# Designing a minibinder for the Tol-pal system-associated acyl-CoA thioesterase

The target is the Tol-pal system-associated acyl-CoA thioesterase from Pseudomonadota.

Target sequence: MSMISFVLPVRVYLEDTDAQGRVYNASYMRFFERARTEWLRSQGLDHVTLQESERISLVLSDIRINFLGPAWLDDQLHVSAELTKVSSVRFFFNQSVRRKSIHGEIVCQAIAKVACVDTLTGKPKRFSSGLFNDLRIDERQV

Starting binder sequence: QAWTPEELAEVMRAYDAFQEANPGIDDLVARGNPEAKALVDGFLDRMDAKIDARQEEERRRRRR

Modelled complex:
Amino acid sequence: MSMISFVLPVRVYLEDTDAQGRVYNASYMRFFERARTEWLRSQGLDHVTLQESERISLVLSDIRINFLGPAWLDDQLHVSAELTKVSSVRFFFNQSVRRKSIHGEIVCQAIAKVACVDTLTGKPKRFSSGLFNDLRIDERQV
Amino acid sequence: QAWTPEELAEVMRAYDAFQEANPGIDDLVARGNPEAKALVDGFLDRMDAKIDARQEEERRRRRR
């Protein structure tokens, strides 16, 4: 409850799969990114507004992915993004992909580190104070 | 003059060490503490200067 998470339903399309209908490993990176974007939206923000109003771009700086099982064409996937840590310059996420239901088998999981950078220069940028206040105040390892 | 992914990764690792040396600093920044903000901004300014200087030296070497 205190940790902020989001679960995105994703339908596997032909473009996500190989000739046998198995989801490409690389497709999971796109699913994870969408889930993080919708997590951001659930906080009242989006990439365009951050870029235009704050000159902040969020850039994936590191991701570790474990591929644990297959997913197939036309599967309904549940892609989670759980914020586990916030620093002045980065968000840290635990993410998973489950088949069929939100309680289904985990087929992929990841730890993603997302850096805050200046949109024009790519240099690391500290979050402005009020922009993400509510996120950090609740992050006491409850 | 944009930073490469490798330069960003270097600075993120250095930030981890800075954070370890300054426990609780991100919480203080989130609460609006001006001294904590100045420490983080000072760290980022020093990293900016370090990377910018390295890029300029590389450009000079290539022009010779």
């Amino acid at each position: 409850m205190s940790m902020i998470s989001f679960v995105l339903p994703v339908r596997v399309y032909l473009e996500d799969t190989d000739a046998q209908g198995r989801v490409y490993n690389a497709s999971y990176m796109r699913f994870f990114e969408r889930a993080r974007t919708e997590w951001l939206r659930s906080q009242g923000l989006d990439h365009v507004t951050l870029q235009e109003s704050e000159r902040i771009s969020l850039v994936l700086s590191d991701i570790r992915i474990n591929f644990l099982g297959p997913a197939w064409l036309d599967d309904q996937l549940h892609v989670s993004a759980e914020l586990t840590k916030v620093s002045s310059v980065r968000f840290f996420f635990n993410q998973s992909v489950r088949r069929k239901s939100i309680h289904g088998e985990i087929v992929c999981q990841a730890i993603a580190k997302v850096a805050c950078v200046d949109t024009l220069t790519g240099k690391p940028k500290r979050f402005s104070s009020g922009l993400f206040n509510d996120l950090r105040i609740d992050e006491r390892q409850v | 003059q944009a930073w490469t992914p490798e330069e960003l990764a270097e600075v993120m690792r250095a930030y981890d060490a800075f954070q370890e040396a300054n426990p609780g600093i991100d919480d203080l920044v989130a609460r609006g503490n001006p001294e904590a903000k100045a420490l983080v901004d000072g760290f980022l300014d020093r990293m900016d200067a370090k990377i910018d200087a390295r890029q300029e030296e590389e450009r000079r070497r290539r022009r010779r």

All structures and outcomes here are computed predictions rather than measurements, and real binding may differ.

## Helix 2 and the binder's N-terminal end

The first variant, D26K, is predicted to impair binding. In the starting design, binder D26 sits on helix 2 against target S87 and hydrogen bonds to S88, including its backbone. With lysine there, the model cannot place the binder reliably. A short carboxylate is well suited to accepting hydrogen bonds from a serine loop, a job that a long, positive side chain probably cannot take over.

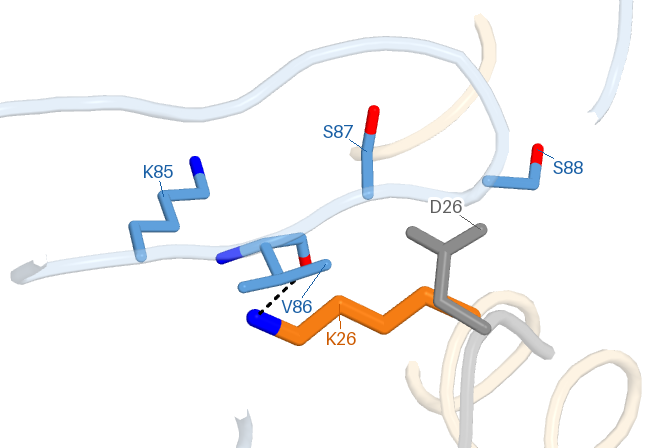
D26K beside target S87 and S88, with the old side chain in gray, the new one in orange and target residues in blue. Each close-up shows one of several predicted models, with close polar atoms joined by dashes; the description keeps to bonds found in a majority of the models.

A2V/Y15P is a poorer predicted binder than the parent sequence. Binder A2, in the N-terminal loop, only grazes target T121, while Y15 on helix 1 rests against target V89. The variant has no dependable pose. Proline is the natural suspect, since it removes the aromatic ring and tends to disrupt a helix, but the valine may contribute too.

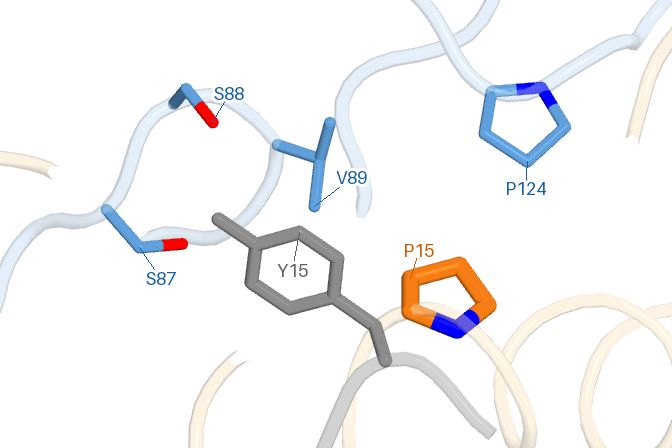
Y15P near target S87, S88, V89 and P124.

With A2P, predicted binding is essentially unchanged, and the parent sequence stays. Proline brushes target T121 just as lightly as alanine does. A terminal loop has no helical hydrogen bonds to protect, which may be why it accepts the ring.

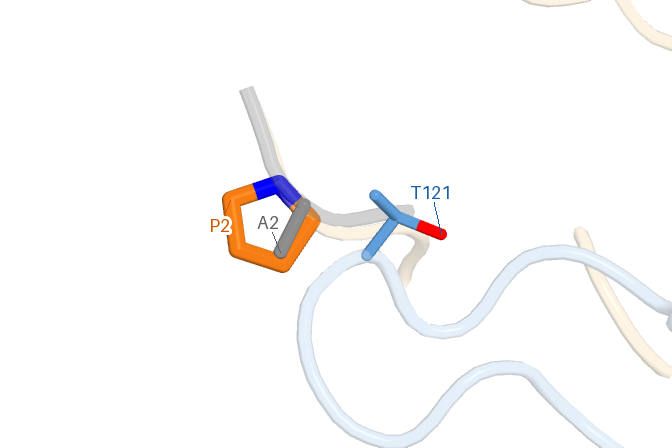
A2P next to target T121.

## Around target V89 and R126

The double swap M12Q/L44S is expected to reduce affinity sharply. In the parent sequence, M12 on helix 1 lies against target V89, R90 and P124, and L44 on helix 3 meets target V89 and R126. Making both polar leaves the model without a clear binding mode. I read this as the loss of a hydrophobic patch built jointly by the two helices, though the share of each swap is unknown.

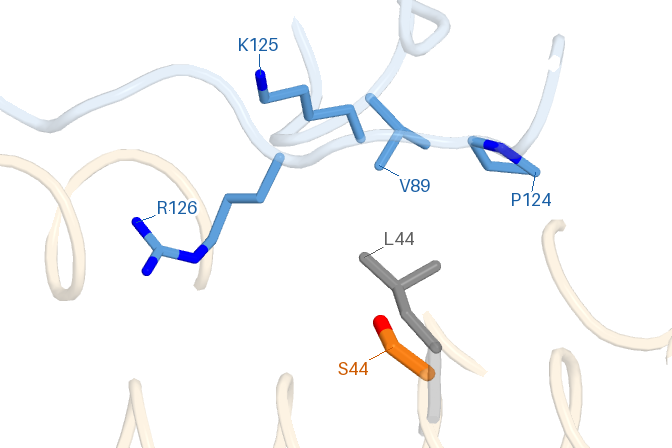
L44S near target V89, P124, K125 and R126, with the variant laid onto the earlier design's pose.

D41I makes the design less likely to bind, by the model. Binder D41 on helix 3 forms a salt bridge with target R126, and with isoleucine the placement becomes uncertain. A hydrocarbon side chain offers nothing to the arginine's charged tip, so the missing ion pair is a plausible cause.

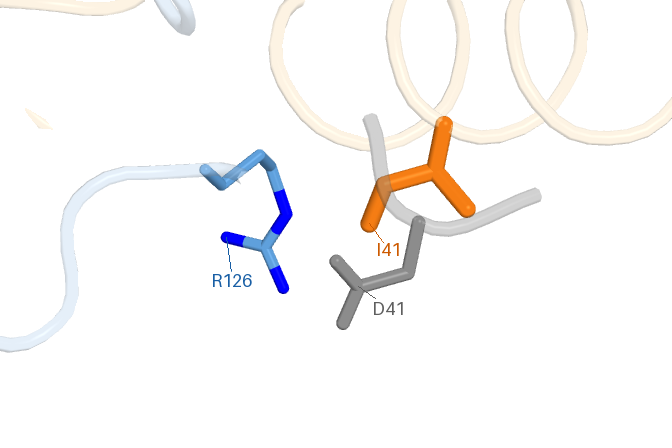
D41I beside target R126.

One helical turn away, K37L has no appreciable effect on predicted affinity and is not kept. Leucine leans on target R126 as lysine does, suggesting that this contact uses the aliphatic stem and does not need the charge. Elsewhere, binder M12 reaches target A115 and binder Y15 hydrogen bonds to target S88, while binder W3 loses its backbone hydrogen bond to target T121.

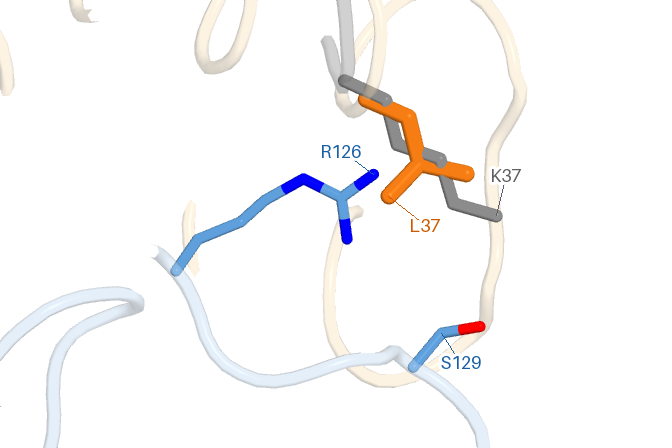
K37L near target R126 and S129.

## The target's 121–124 loop, C-terminal tail and neighboring surfaces

W3Y/D27R is predicted to improve binding. In the binder's N-terminal loop, tyrosine keeps tryptophan's contacts with target K123 and P124, though not the backbone hydrogen bond to T121. On helix 2, D27 has no persistent partner, whereas R27 reaches target V142 and hydrogen bonds to its backbone. Binder R31 also gains a salt bridge with target E139, binder A30 meets target F132, and binder M12 touches target A115.

A long, positive side chain should suit the target's acidic C-terminal end better than aspartate does. That makes D27R an appealing explanation, but neither swap is tested alone. Both are carried forward in the new parent sequence.

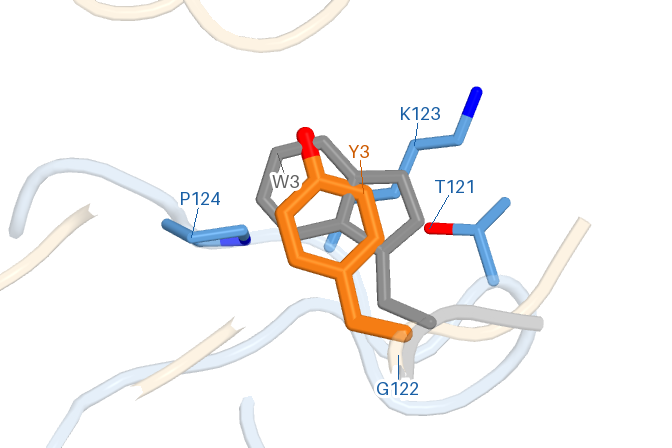
W3Y alongside target T121, G122, K123 and P124.

K37Y is expected to reduce affinity. Tyrosine keeps the lysine's contact with target R126 and adds a hydrogen bond to target S129, so the contacts do not explain the decline. Since leucine is tolerated here, the rigid ring may simply be an awkward fit.

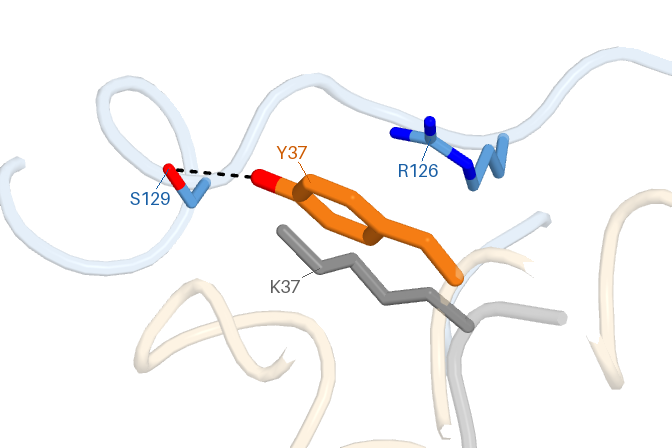
K37Y beside target R126 and S129.

The model rates M12E/D48Q as less likely to bind. Glutamate at binder position 12 hydrogen bonds to target S61 and still engages R90, but gives up methionine's contacts with V89, A115 and P124. On helix 3, Q48 stays against target K123, trading aspartate's salt bridge for a hydrogen bond to the P124 backbone.

Other contacts shift too. Binder Y3 and Q19 gain hydrogen bonds to target G122 and R90, respectively, while binder K37 comes close to the like charge of target R126. Binder R27 and R31 lose their polar links to the target's tail. Putting a charge on a hydrophobic patch is probably costly, although the two swaps cannot be separated.

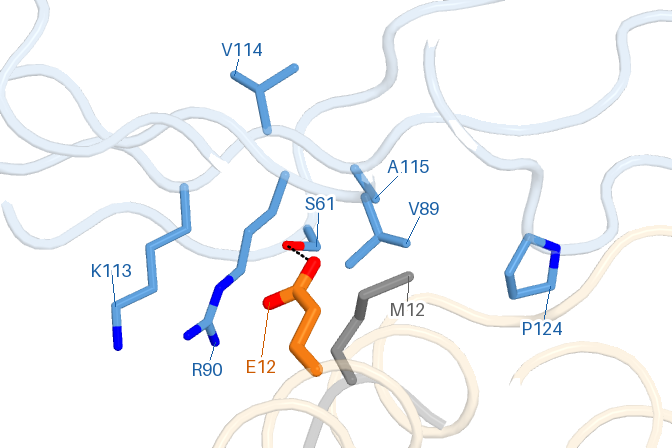
M12E among target S61, V89, R90, A115 and P124.

A2L is predicted to diminish binding. Leucine makes fuller contact with target T121 than the glancing touch of alanine, yet this brings no benefit, and the contacts give no clear reason for the loss. Of the replacements for binder A2, only the compact proline leaves the prediction intact.

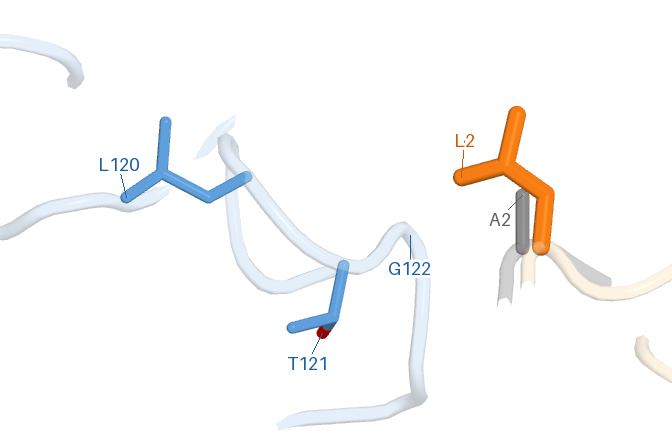
A2L near target L120, T121 and G122.

## Helices 1 and 3 along target K123 to R126

L8A/D41E is a far poorer predicted binder. In the parent sequence, L8 on helix 1 nestles against target S61, A115 and P124, while D41 pairs with target R126. The model finds no convincing arrangement for the variant. Alanine may be too small to fill the leucine's place, and glutamate may be too long for the aspartate's, so either or both could be responsible.

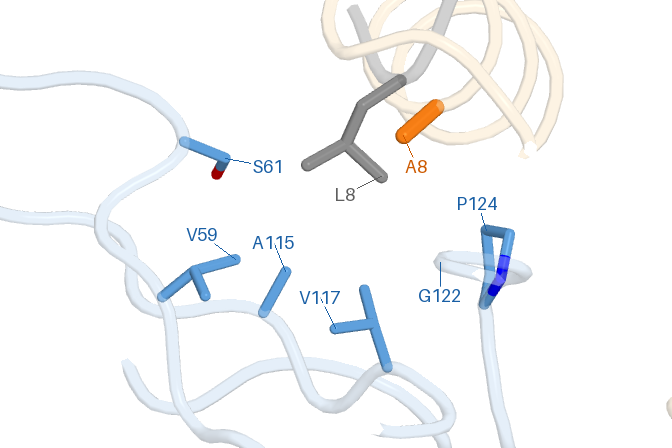
L8A facing target S61, A115, V117 and P124.

K37R/D41E is also predicted to impair binding severely. Binder E41 preserves the salt bridge to target R126, but binder R37, while keeping the lysine's contact, brings its own positive charge close to that arginine. Binder L8, V29 and R31 lose their links to target A115, R126 and E139, respectively, despite new hydrogen bonds from binder Y3 and Q19 to target T121 and K85. Repulsion is one possible cause. However, D41E appears in both this variant and the previous one, so the longer acid is suspect as well.

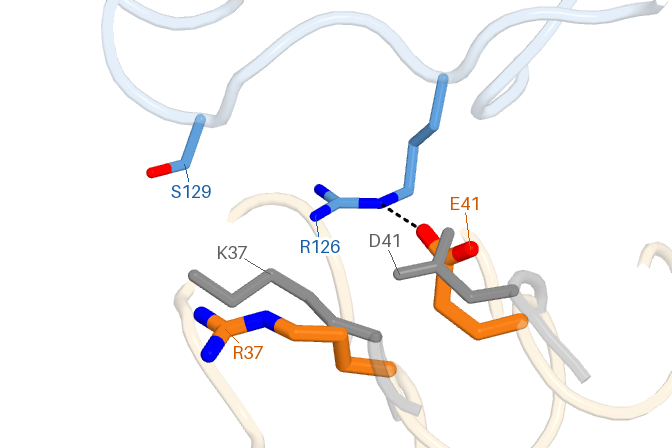
K37R/D41E around target R126 and S129.

A large drop in affinity is expected for L44W. Binder L44 fits among target V89, K125 and R126, and tryptophan leaves the complex without a well-defined pose. The indole is probably too big for this space. Together with the earlier serine-containing variant, this suggests a need for a medium-sized hydrophobic residue.

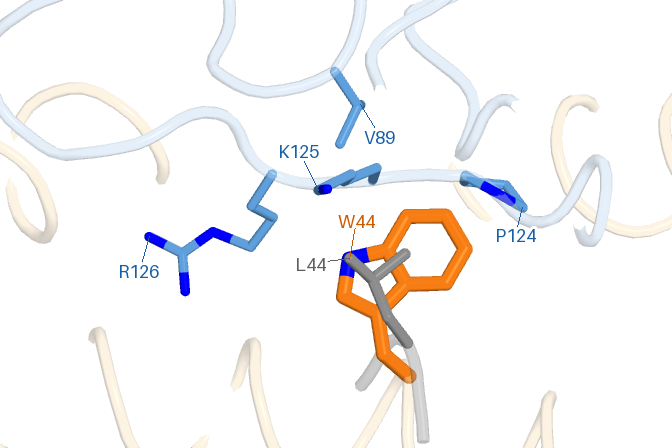
L44W among target V89, P124, K125 and R126.

L8V is predicted to boost binding and joins the parent sequence. Valine keeps the leucine's contact with target P124 and touches V117 in place of S61 and A115. Elsewhere, binder D48 loses its salt bridge to target K123. A shorter, branched side chain may let helix 1 settle more comfortably while retaining hydrophobic bulk that alanine lacks.

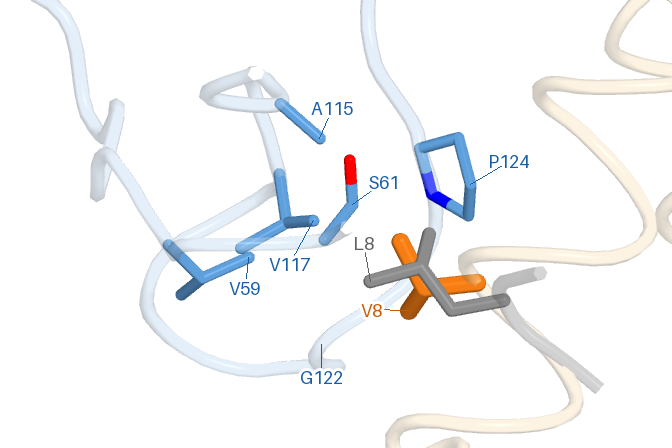
L8V facing target S61, A115, V117 and P124.

D48N gives a better predicted binder, and it too is carried forward. By now binder D48 touches target K123 without a salt bridge, so there is probably little to lose by removing its charge. Asparagine keeps that contact and adds a hydrogen bond to the backbone of target P124, whose carbonyl can accept one from an amide. Glutamine makes the same bond in M12E/D48Q, where any benefit may be masked by the other swap.

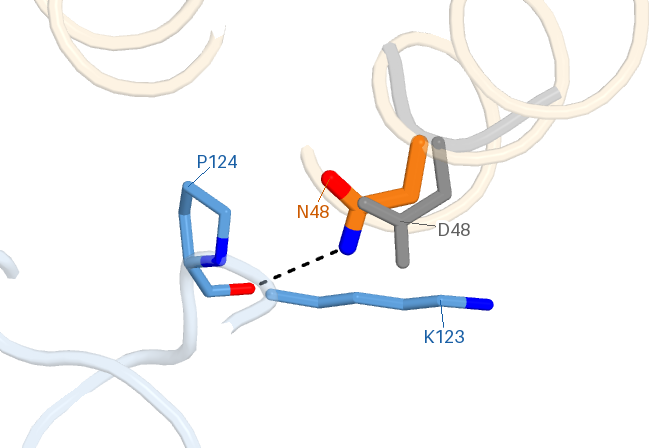
D48N beside target K123 and P124.

## The target arginines R126 and R90

With K37V, the design is about as likely to bind as before, by the model, and the parent sequence is retained. Valine takes over the lysine's contact with target R126. As with leucine, a modest aliphatic side chain appears to be enough.

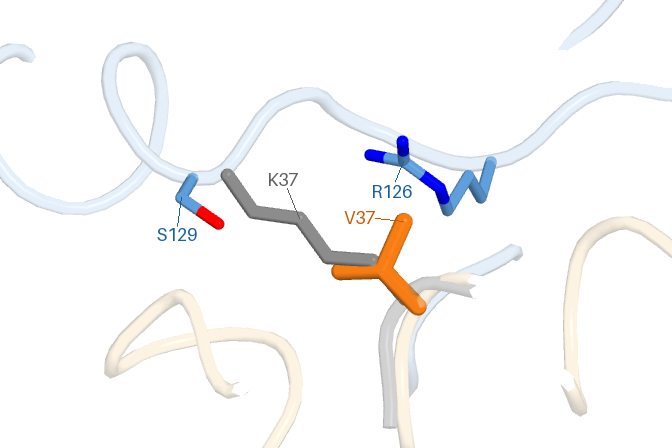
K37V near target R126 and S129.

D16W is predicted to diminish binding greatly. Binder D16 on helix 1 forms a salt bridge with target R90, whereas tryptophan finds no lasting contact. Binder V8 also loses target V117, and binder R27 lets go of target V142. These more distant losses suggest that the ion pair helps position the whole binder, though the bulk of tryptophan could also disturb the fit.

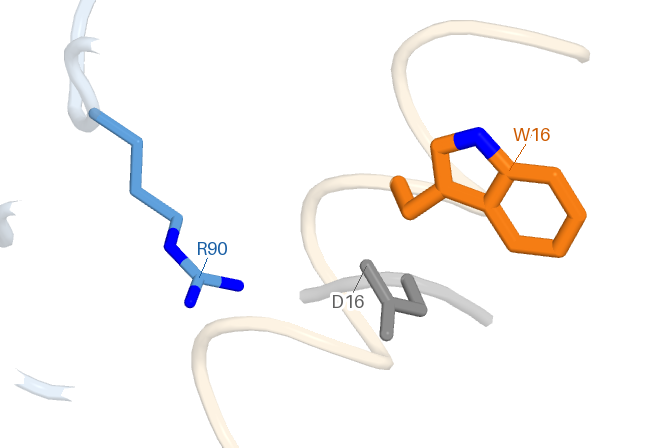
D16W next to target R90.

E7D/K37V leaves expected affinity about the same and is not adopted. Neither glutamate nor aspartate at binder position 7, on helix 1, holds a regular contact with the target, and V37 again rests on target R126 as lysine does. The result matches K37V alone, so shortening the acid seems to matter little.

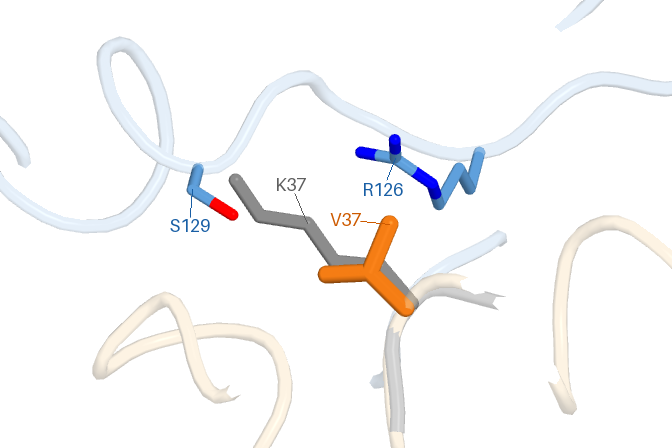
K37V alongside target R126 and S129.

## What the target wants from a binder

The best design of the run carries W3Y/L8V/D27R/D48N. It is a much better predicted binder than the starting design, and its interface is modelled with confidence.

Final binder sequence: QAYTPEEVAEVMRAYDAFQEANPGIDRLVARGNPEAKALVDGFLDRMNAKIDARQEEERRRRRR

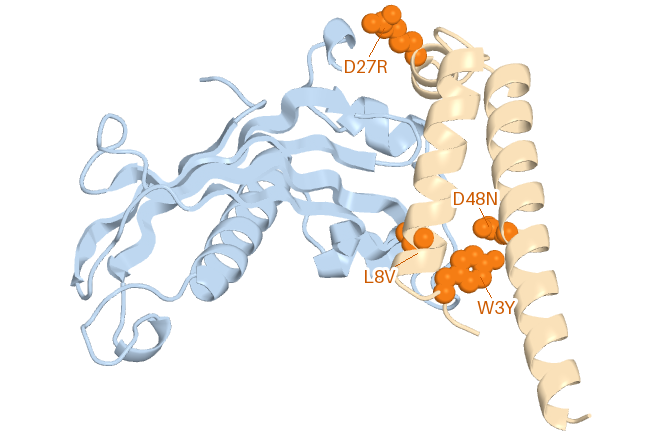
The whole final complex, with the target in pale blue, the binder in pale orange and the side chains that differ from the start as orange spheres.

The predictions favor a closely fitted hydrophobic center over target V89, A115, V117 and P124. The binder supplies it through V8, V11, M12, Y15 and L44, with aromatic Y3 at the edge. Size matters: valine is preferred to leucine at binder position 8, and leucine far outperforms tryptophan at 44. Variants with polar residues at 12 or 44, alanine at 8 or proline at 15 all fare worse, though each includes a second swap.

Around that center, the model favors keeping the binder's aspartates: D16 for target R90, D26 for target S87 and S88, and D41 for target R126. Even glutamate is a doubtful substitute at 41. Binder position 48 does best with a short amide that can hydrogen bond to the target's P124 backbone, while binder D52 pairs with target K123. Binder R27 and R31 offer positive charge to the target's tail at E139 and V142, although the gain from R27 is not separated from that of Y3.

At the margins, the predictions favor modest side chains. Binder position 37 accepts lysine, leucine or valine, but tyrosine is best avoided, and possibly arginine too. Binder position 2 takes alanine or proline better than leucine. At both sites, a larger residue that adds contact with the target still gives a poorer predicted binder.